# A nanobody against a Moraxellaceae acyl-CoA thioester hydrolase

The binder covers a patch of strands and neighboring loops on an acyl-CoA thioester hydrolase from Moraxellaceae. All structures and binding changes described here are computed, not measured in the lab.

Target sequence: MRLMWTVQPAYIHQVIVNSTHQDEFGHTNNVAYLQWLEQAAWGHSNALGLDIAAYYRLGCGCVVRKHELNYRLPTYAGDELQIGTWISANDGKLSTTRDYQIIRVADGKTVLTGQTQFVTVDMKTGKPKRMPDEFISAYQVLSA

Starting nanobody: EVQLVESGGGLVQAGGSLRLSCVASGITFISDFMAWYRQPPGNERDWVATIVGSKLLYADSVKGRFTVSRDNAKNTLYLQMNSLEPEDTATYYCWDYDRDIWGQGTLVTVSS

Predicted complex (target, then binder):
């Protein structure tokens, strides 16, 4: 079955929903989705060689400025999901934007779309800091 | 035209407190990414604090003494400065990341 990605993701994280992810209505808890997005973001960064050790070595980190999540369809225990992620904007200075799409494998439907805006800071102090060249070359923008 | 105007500076004795205001005009609401900087006499501008999204970040030299807050209804960013020390003497500036604009500054003098 071909999955309908808006942009072919740079990285795909796979999850099987289990009962610990459910809320009192039997639907996947909203916080679970955010946790999976974070896992996908780190998975992509690690694959690029930008793991937490690299962030410390470069002296730069990222803080979240804004999350935007659109919950399109409920999910349930047993659902297999693919979380696709890619960089949708990078100004080469302070700001990087990451997009997400979650597809349910069984029917190929999009269950969530999301976007996170990051700001580069000094890892030690938290001061706004121009991103290093390594961020610029690794976090390349993908577009449709 | 968007402008930032700092106020609330003045002369204060060591150990005292001041509250600085940064009022934005010409817009409906202030940015969710703003910072305070300061320039001590004869020195370069130093970072003091940042508000970005839900995060508040402080320079080590001011942690526990300074607090950033904002009032969206008044388009105002605040810097509450407690337990002031002579080393805090500087002109204080606010900065708006989205618009890349600075205020004109407000002078804080801390006497020993």
């Amino acid at each position: 079955m071909r999955l309908m990605w808006t942009v072919q993701p740079a990285y795909i994280h796979q999850v099987i929903v289990n009962s610990t992810h459910q809320d009192e209505f039997g639907h996947t808890n909203n916080v679970a989705y955010l946790q999976w997005l974070e896992q996908a973001a780190w998975g992509h960064s690690n694959a690029l060689g930008l793991d937490i050790a690299a962030y410390y070595r470069l002296g730069c980190g990222c803080v979240v400025r804004k999350h935007e999540l659109n919950y399109r369809l409920p999910t349930y225990a047993g659902d297999e999901l693919q979380i696709g992620t890619w960089i949708s904007a990078n100004d080469g200075k302070l700001s990087t934007t990451r997009d997400y799409q979650i597809i349910r494998v069984a029917d190929g439907k999009t269950v969530l779309t999301g976007q996170t805006q990051f700001v580069t800071v000094d890892m030690k102090t938290g001061k706004p800091k121009r991103m290093p060249d390594e961020f610029i070359s690794a976090y390349q923008v993908l577009s449709a | 035209e968007v402008q930032l105007v700092e106020s609330g500076g003045g002369l204060v004795q060591a150990g005292g407190s001041l509250r600085l205001s940064c009022v934005a005009s010409g817009i409906t609401f202030i940015s969710d990414f703003m910072a305070w900087y300061r320039q001590p006499p004869g020195n370069e501008r130093d970072w003091v604090a940042t508000i970005v999204g839900s995060k508040l970040l402080y320079a080590d030299s001011v942690k526990g003494r300074f607090t950033v807050s904002r009032d969206n209804a008044k388009n105002t960013l605040y810097l509450q400065m407690n337990s002031l020390e002579p080393e805090d003497t500087a002109t204080y500036y606010c900065w708006d990341y989205d618009r890349d604009i600075w205020g004109q500054g407000t002078l804080v003098t801390v006497s020993s």

Residues are numbered sequentially along each chain, not by an antibody scheme. The starting design, which has no reliably predicted placement on the target, is the current lead until a variant improves on it.

## CDR1 positions 32 and 33

Is predicted binding preserved with F33I, at a binder phenylalanine whose contacts are unknown? No, it is reduced. The variant cannot be placed reliably either, so no contact explains the drop.

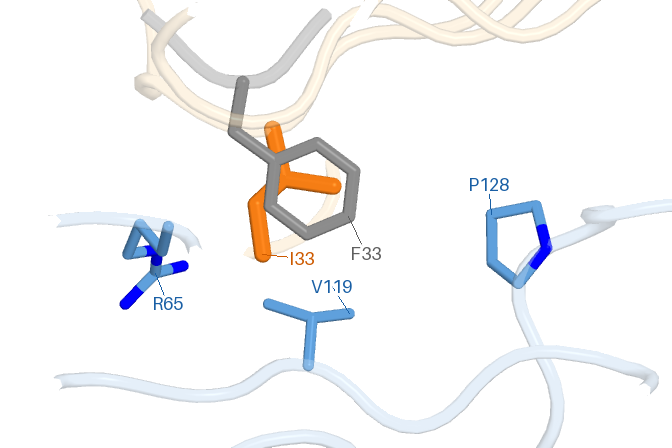
F33I with target Arg65, Val119 and Pro128; close-ups show the old side chain in gray, the new one in orange and target residues in blue. Throughout, dashed lines are the polar contacts of just the one model drawn; only those that persist from model to model count as bonds in the text.

Would D32Q, at a binder aspartate with no assignable partner, be expected to raise or lower binding? Lower it, most likely. The edit removes a negative charge, but the placement remains too uncertain to show why that matters.

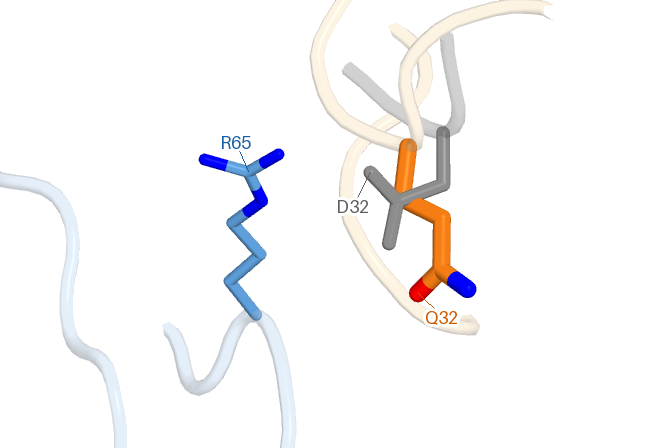
D32Q with target Arg65.

## CDR2 positions 57 and 58

What is the expected affinity change for Y58H, where the binder's Tyr58 has no known contacts? None to speak of. His58 only grazes target Thr125, and the edit is not kept.

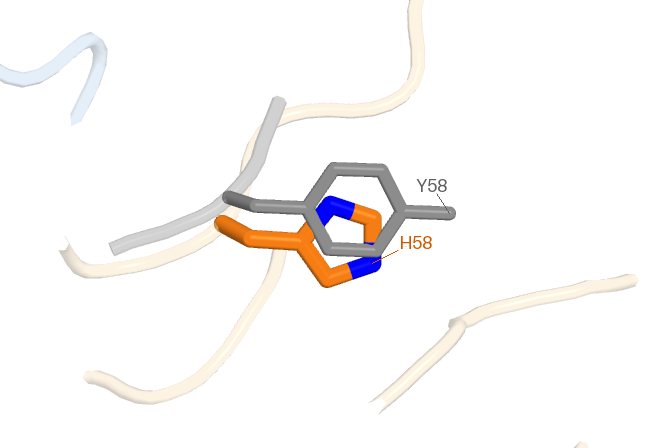
Y58H, with no target residue near enough to draw.

Is predicted binding preserved with L57F, which replaces a binder leucine whose partners are likewise unknown? Preserved and improved. The nanobody now has a defined placement, with Phe57 against target Val63 and Gly126. A flat ring plausibly suits the exposed backbone of a glycine. This variant becomes the current lead.

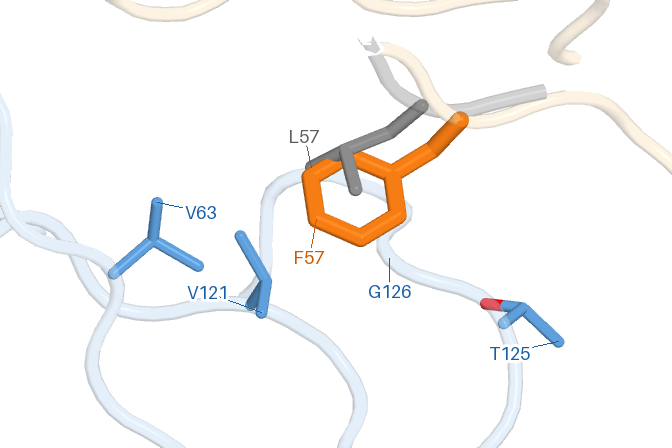
L57F with target Val63, Val121, Thr125 and Gly126.

## Around target Pro128

Would W95Y, at a CDR3 tryptophan resting on target Pro128, be expected to raise or lower binding? Raise it, most likely. Tyr95 itself makes no lasting target contact. Binder Tyr97 gains contact with target Pro128 and loses its hydrogen bond to target Asp91, while binder Trp47 leaves that proline. The smaller ring may let its neighbors settle more favorably. The current lead is now L57F+W95Y.

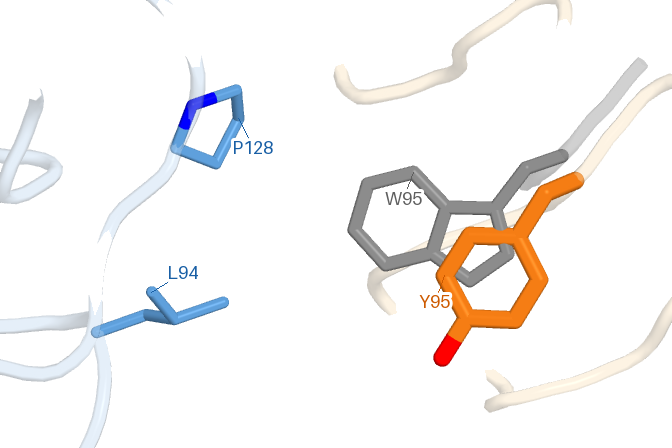
W95Y with target Leu94 and Pro128.

What is the expected affinity change for F33L, given that binder Phe33 lies against target Leu94, Val119 and Pro128? A decrease. Leu33 touches target Arg65 and Val119 but misses Leu94 and Pro128, and binder Trp47 loses target Gly126. Leucine is hydrophobic too, but probably cannot span this patch as the ring does.

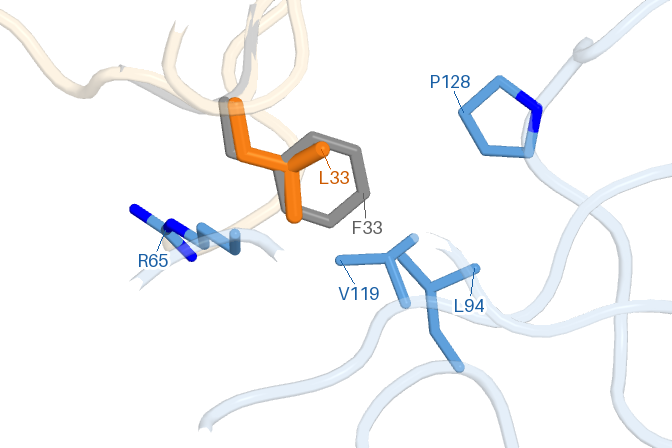
F33L with target Arg65, Leu94, Val119 and Pro128.

## CDR2 and the target's Gly126 loop

Is predicted binding preserved with F57S, which removes the binder ring lying on target Val63 and Gly126? Yes, essentially preserved. Ser57 keeps only the Gly126 contact, which suggests that this position need not reach Val63. The current lead retains Phe57.

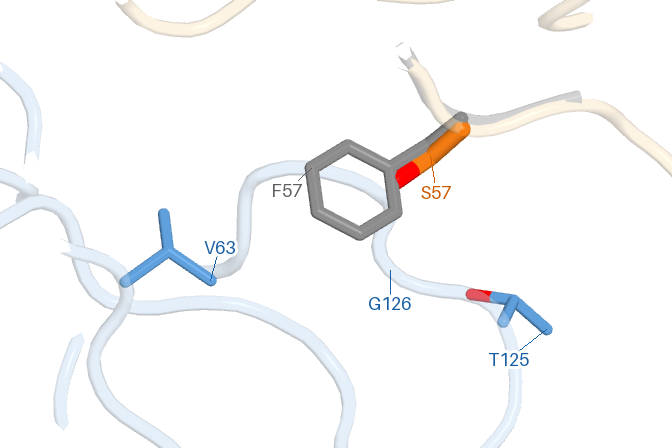
F57S with target Val63, Thr125 and Gly126.

Would Y58F, at a binder tyrosine that just brushes target Thr125, be expected to raise or lower binding? Neither; it would likely leave binding unchanged. Phe58 makes the same glancing contact, so the hydroxyl seems to contribute little. Tyr58 stays.

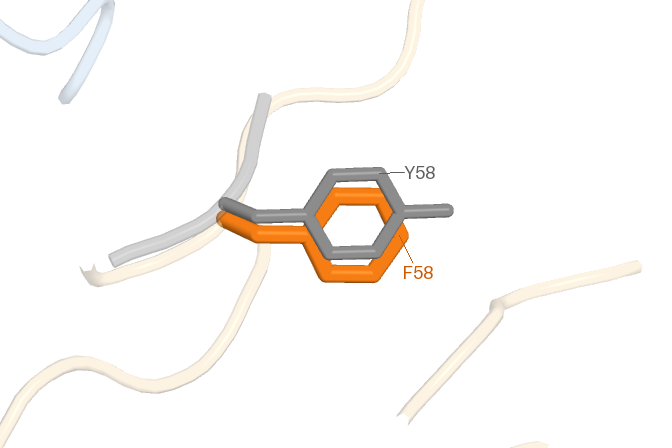
Y58F, with no target residue close enough to show.

What is the expected affinity change for F57Q, again replacing the binder ring on target Val63 and Gly126? A large decrease. The nanobody can no longer be placed with confidence. A long polar side chain may be costly to bury here, though there are no dependable contacts to confirm this.

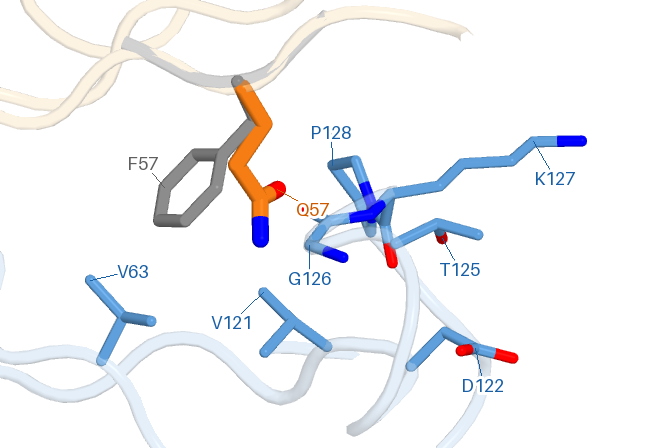
F57Q laid onto the earlier design's pose, with target Val63, Val121, Asp122, Thr125, Gly126, Lys127 and Pro128.

## Aromatic side chains across the CDRs

Is predicted binding preserved with F33I in the current lead, where binder Phe33 meets target Leu94, Val119 and Pro128? No, it is sharply reduced. Ile33 touches target Arg65, Leu94 and Val119 but not Pro128. Binder Asp32 loses its salt bridge to target Arg65, and binder Trp47 loses target Gly126. Isoleucine branches close to the backbone, which may disturb CDR1 and make it costlier than leucine.

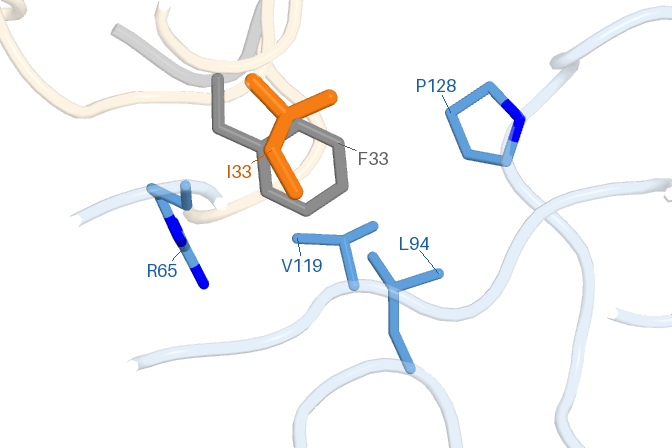
F33I with target Arg65, Leu94, Val119 and Pro128.

Would F57L, restoring leucine where the binder's ring meets target Val63 and Gly126, be expected to raise or lower binding? Lower it, most likely. Leu57 keeps only Gly126, while binder Trp47 gains target Pro128. Serine gives up Val63 with no evident penalty, so leucine's shape is a likelier cause than that missing contact.

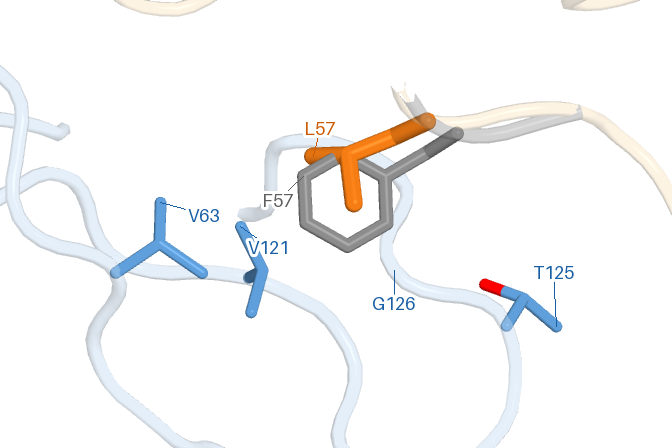
F57L with target Val63, Val121, Thr125 and Gly126.

What is the expected affinity change for Y97H, at the CDR3 tyrosine covering target Leu94 and Pro128? A large decrease. His97 holds on to Pro128 alone. Its smaller, more polar ring is probably a poor match for this hydrophobic pair.

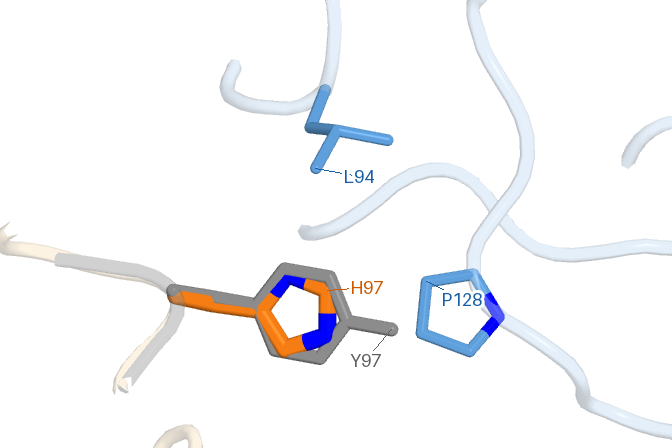
Y97H with target Leu94 and Pro128.

## CDR2 and the target's strands

Is predicted binding preserved with V52I, where binder Val52 sits against target Val63, Arg65 and Val119? Preserved and improved. Ile52 has the same partners, and its extra carbon may fill the space among them more snugly. The current lead becomes V52I+L57F+W95Y.

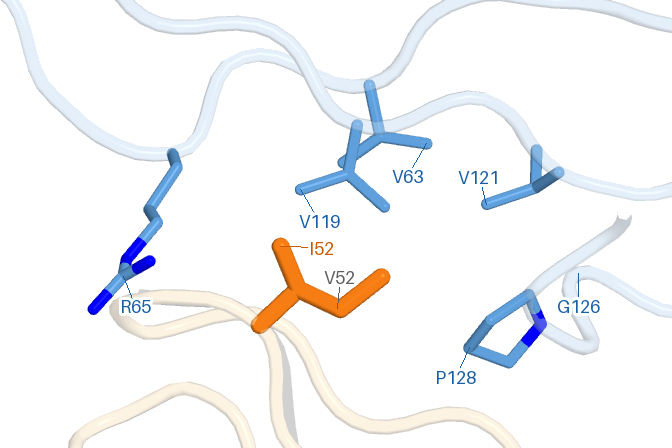
V52I with target Val63, Arg65, Val119, Val121, Gly126 and Pro128.

Would G53R, at a binder glycine that skims target Arg65, be expected to raise or lower binding? Lower it, most likely, and by a lot. Arg53 makes only marginal contact with target Arg65 and Lys66. Repulsion among positive charges is a plausible cause, as is the loss of glycine's backbone freedom.

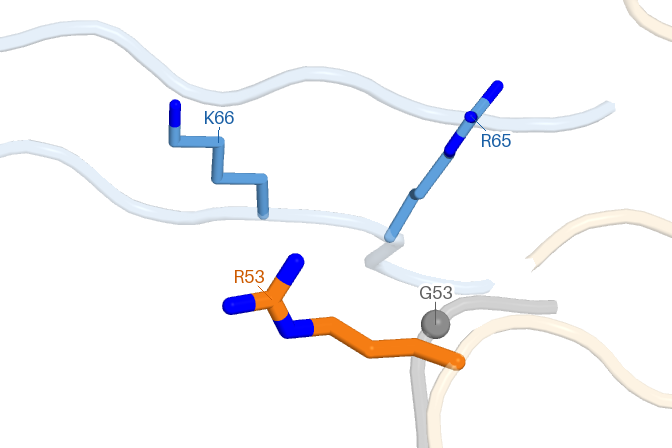
G53R with target Arg65 and Lys66.

## The target's loop surfaces

What is the expected affinity change for Y97L, which replaces the binder ring on target Leu94 and Pro128? A decrease. Leu97 keeps both partners, but binder Phe33 loses target Pro128 as binder Trp47 gains it. Leucine seems to supply the hydrophobic character without the shape that supports the surrounding packing.

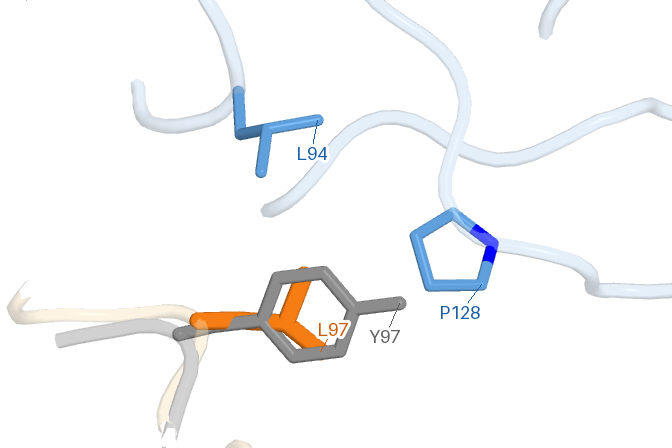
Y97L with target Leu94 and Pro128.

Is predicted binding preserved with Y97K, at that same tyrosine over target Leu94 and Pro128? No, it is greatly reduced. Lys97 finds no stable partner, and the nanobody docks differently. A charged side chain probably cannot settle on this nonpolar spot.

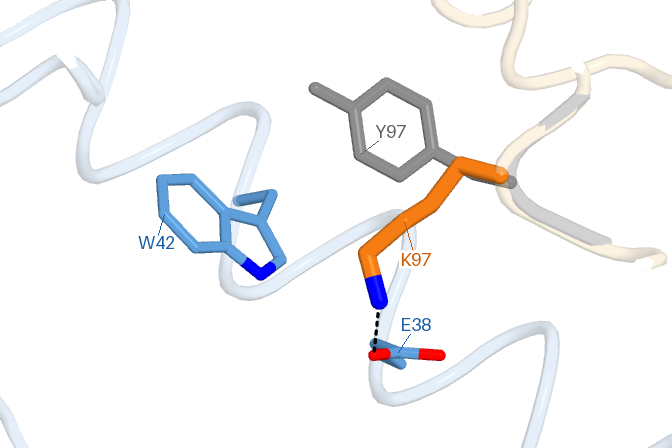
Y97K, with the old binder laid onto the new pose and target Glu38 and Trp42 drawn.

With binder Ile52 now present, would F57L, at the ring touching target Val63 and Gly126, be expected to raise or lower binding? Lower it, most likely. Leu57 again retains only Gly126, and binder Trp47 loses target Thr125. The larger residue at binder position 52 apparently does not compensate for leucine's fit.

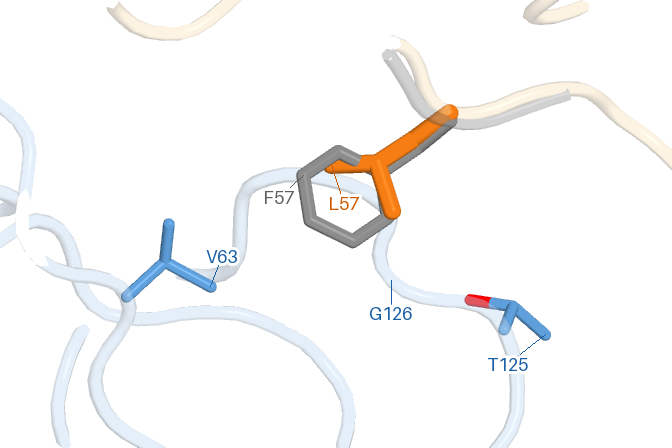
F57L with target Val63, Thr125 and Gly126.

## The whole interface

The best design is V52I+L57F+W95Y. Its predicted binding is far better than that of the start, and its interface is modelled with moderate confidence.

Final sequence: EVQLVESGGGLVQAGGSLRLSCVASGITFISDFMAWYRQPPGNERDWVATIIGSKLFYADSVKGRFTVSRDNAKNTLYLQMNSLEPEDTATYYCYDYDRDIWGQGTLVTVSS

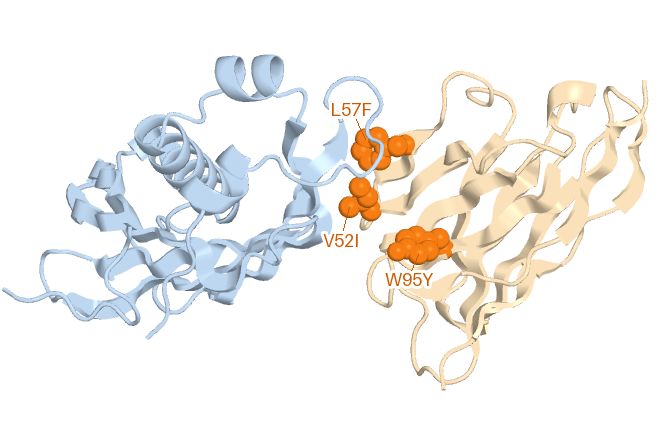
The final complex, with the target in pale blue, the binder in pale orange and the side chains changed by V52I+L57F+W95Y as orange spheres.

The predictions favor a binder that covers the target's hydrophobic patch with closely fitting side chains. Binder Phe33 and Tyr97 share target Leu94 and Pro128, and these large rings outperform every replacement tried. At binder position 52, isoleucine is favored over valine against target Val63, Arg65 and Val119. Binder position 57, on target Gly126, accepts phenylalanine or the small serine. Tyrosine is favored over tryptophan at binder position 95, probably indirectly, while position 58 tolerates both substitutes tried.

Around this core, binder Trp47 meets target Thr125 and Lys127, binder Thr50 meets target Pro128, and binder Lys55 meets target Val63. Binder Asp32 and Asp98 form modelled salt bridges with target Arg65, which suggests keeping acidic side chains there.

On the binder, the predictions argue against arginine at 53, leucine or isoleucine at 33, leucine and especially glutamine at 57, and leucine and especially histidine or lysine at 97.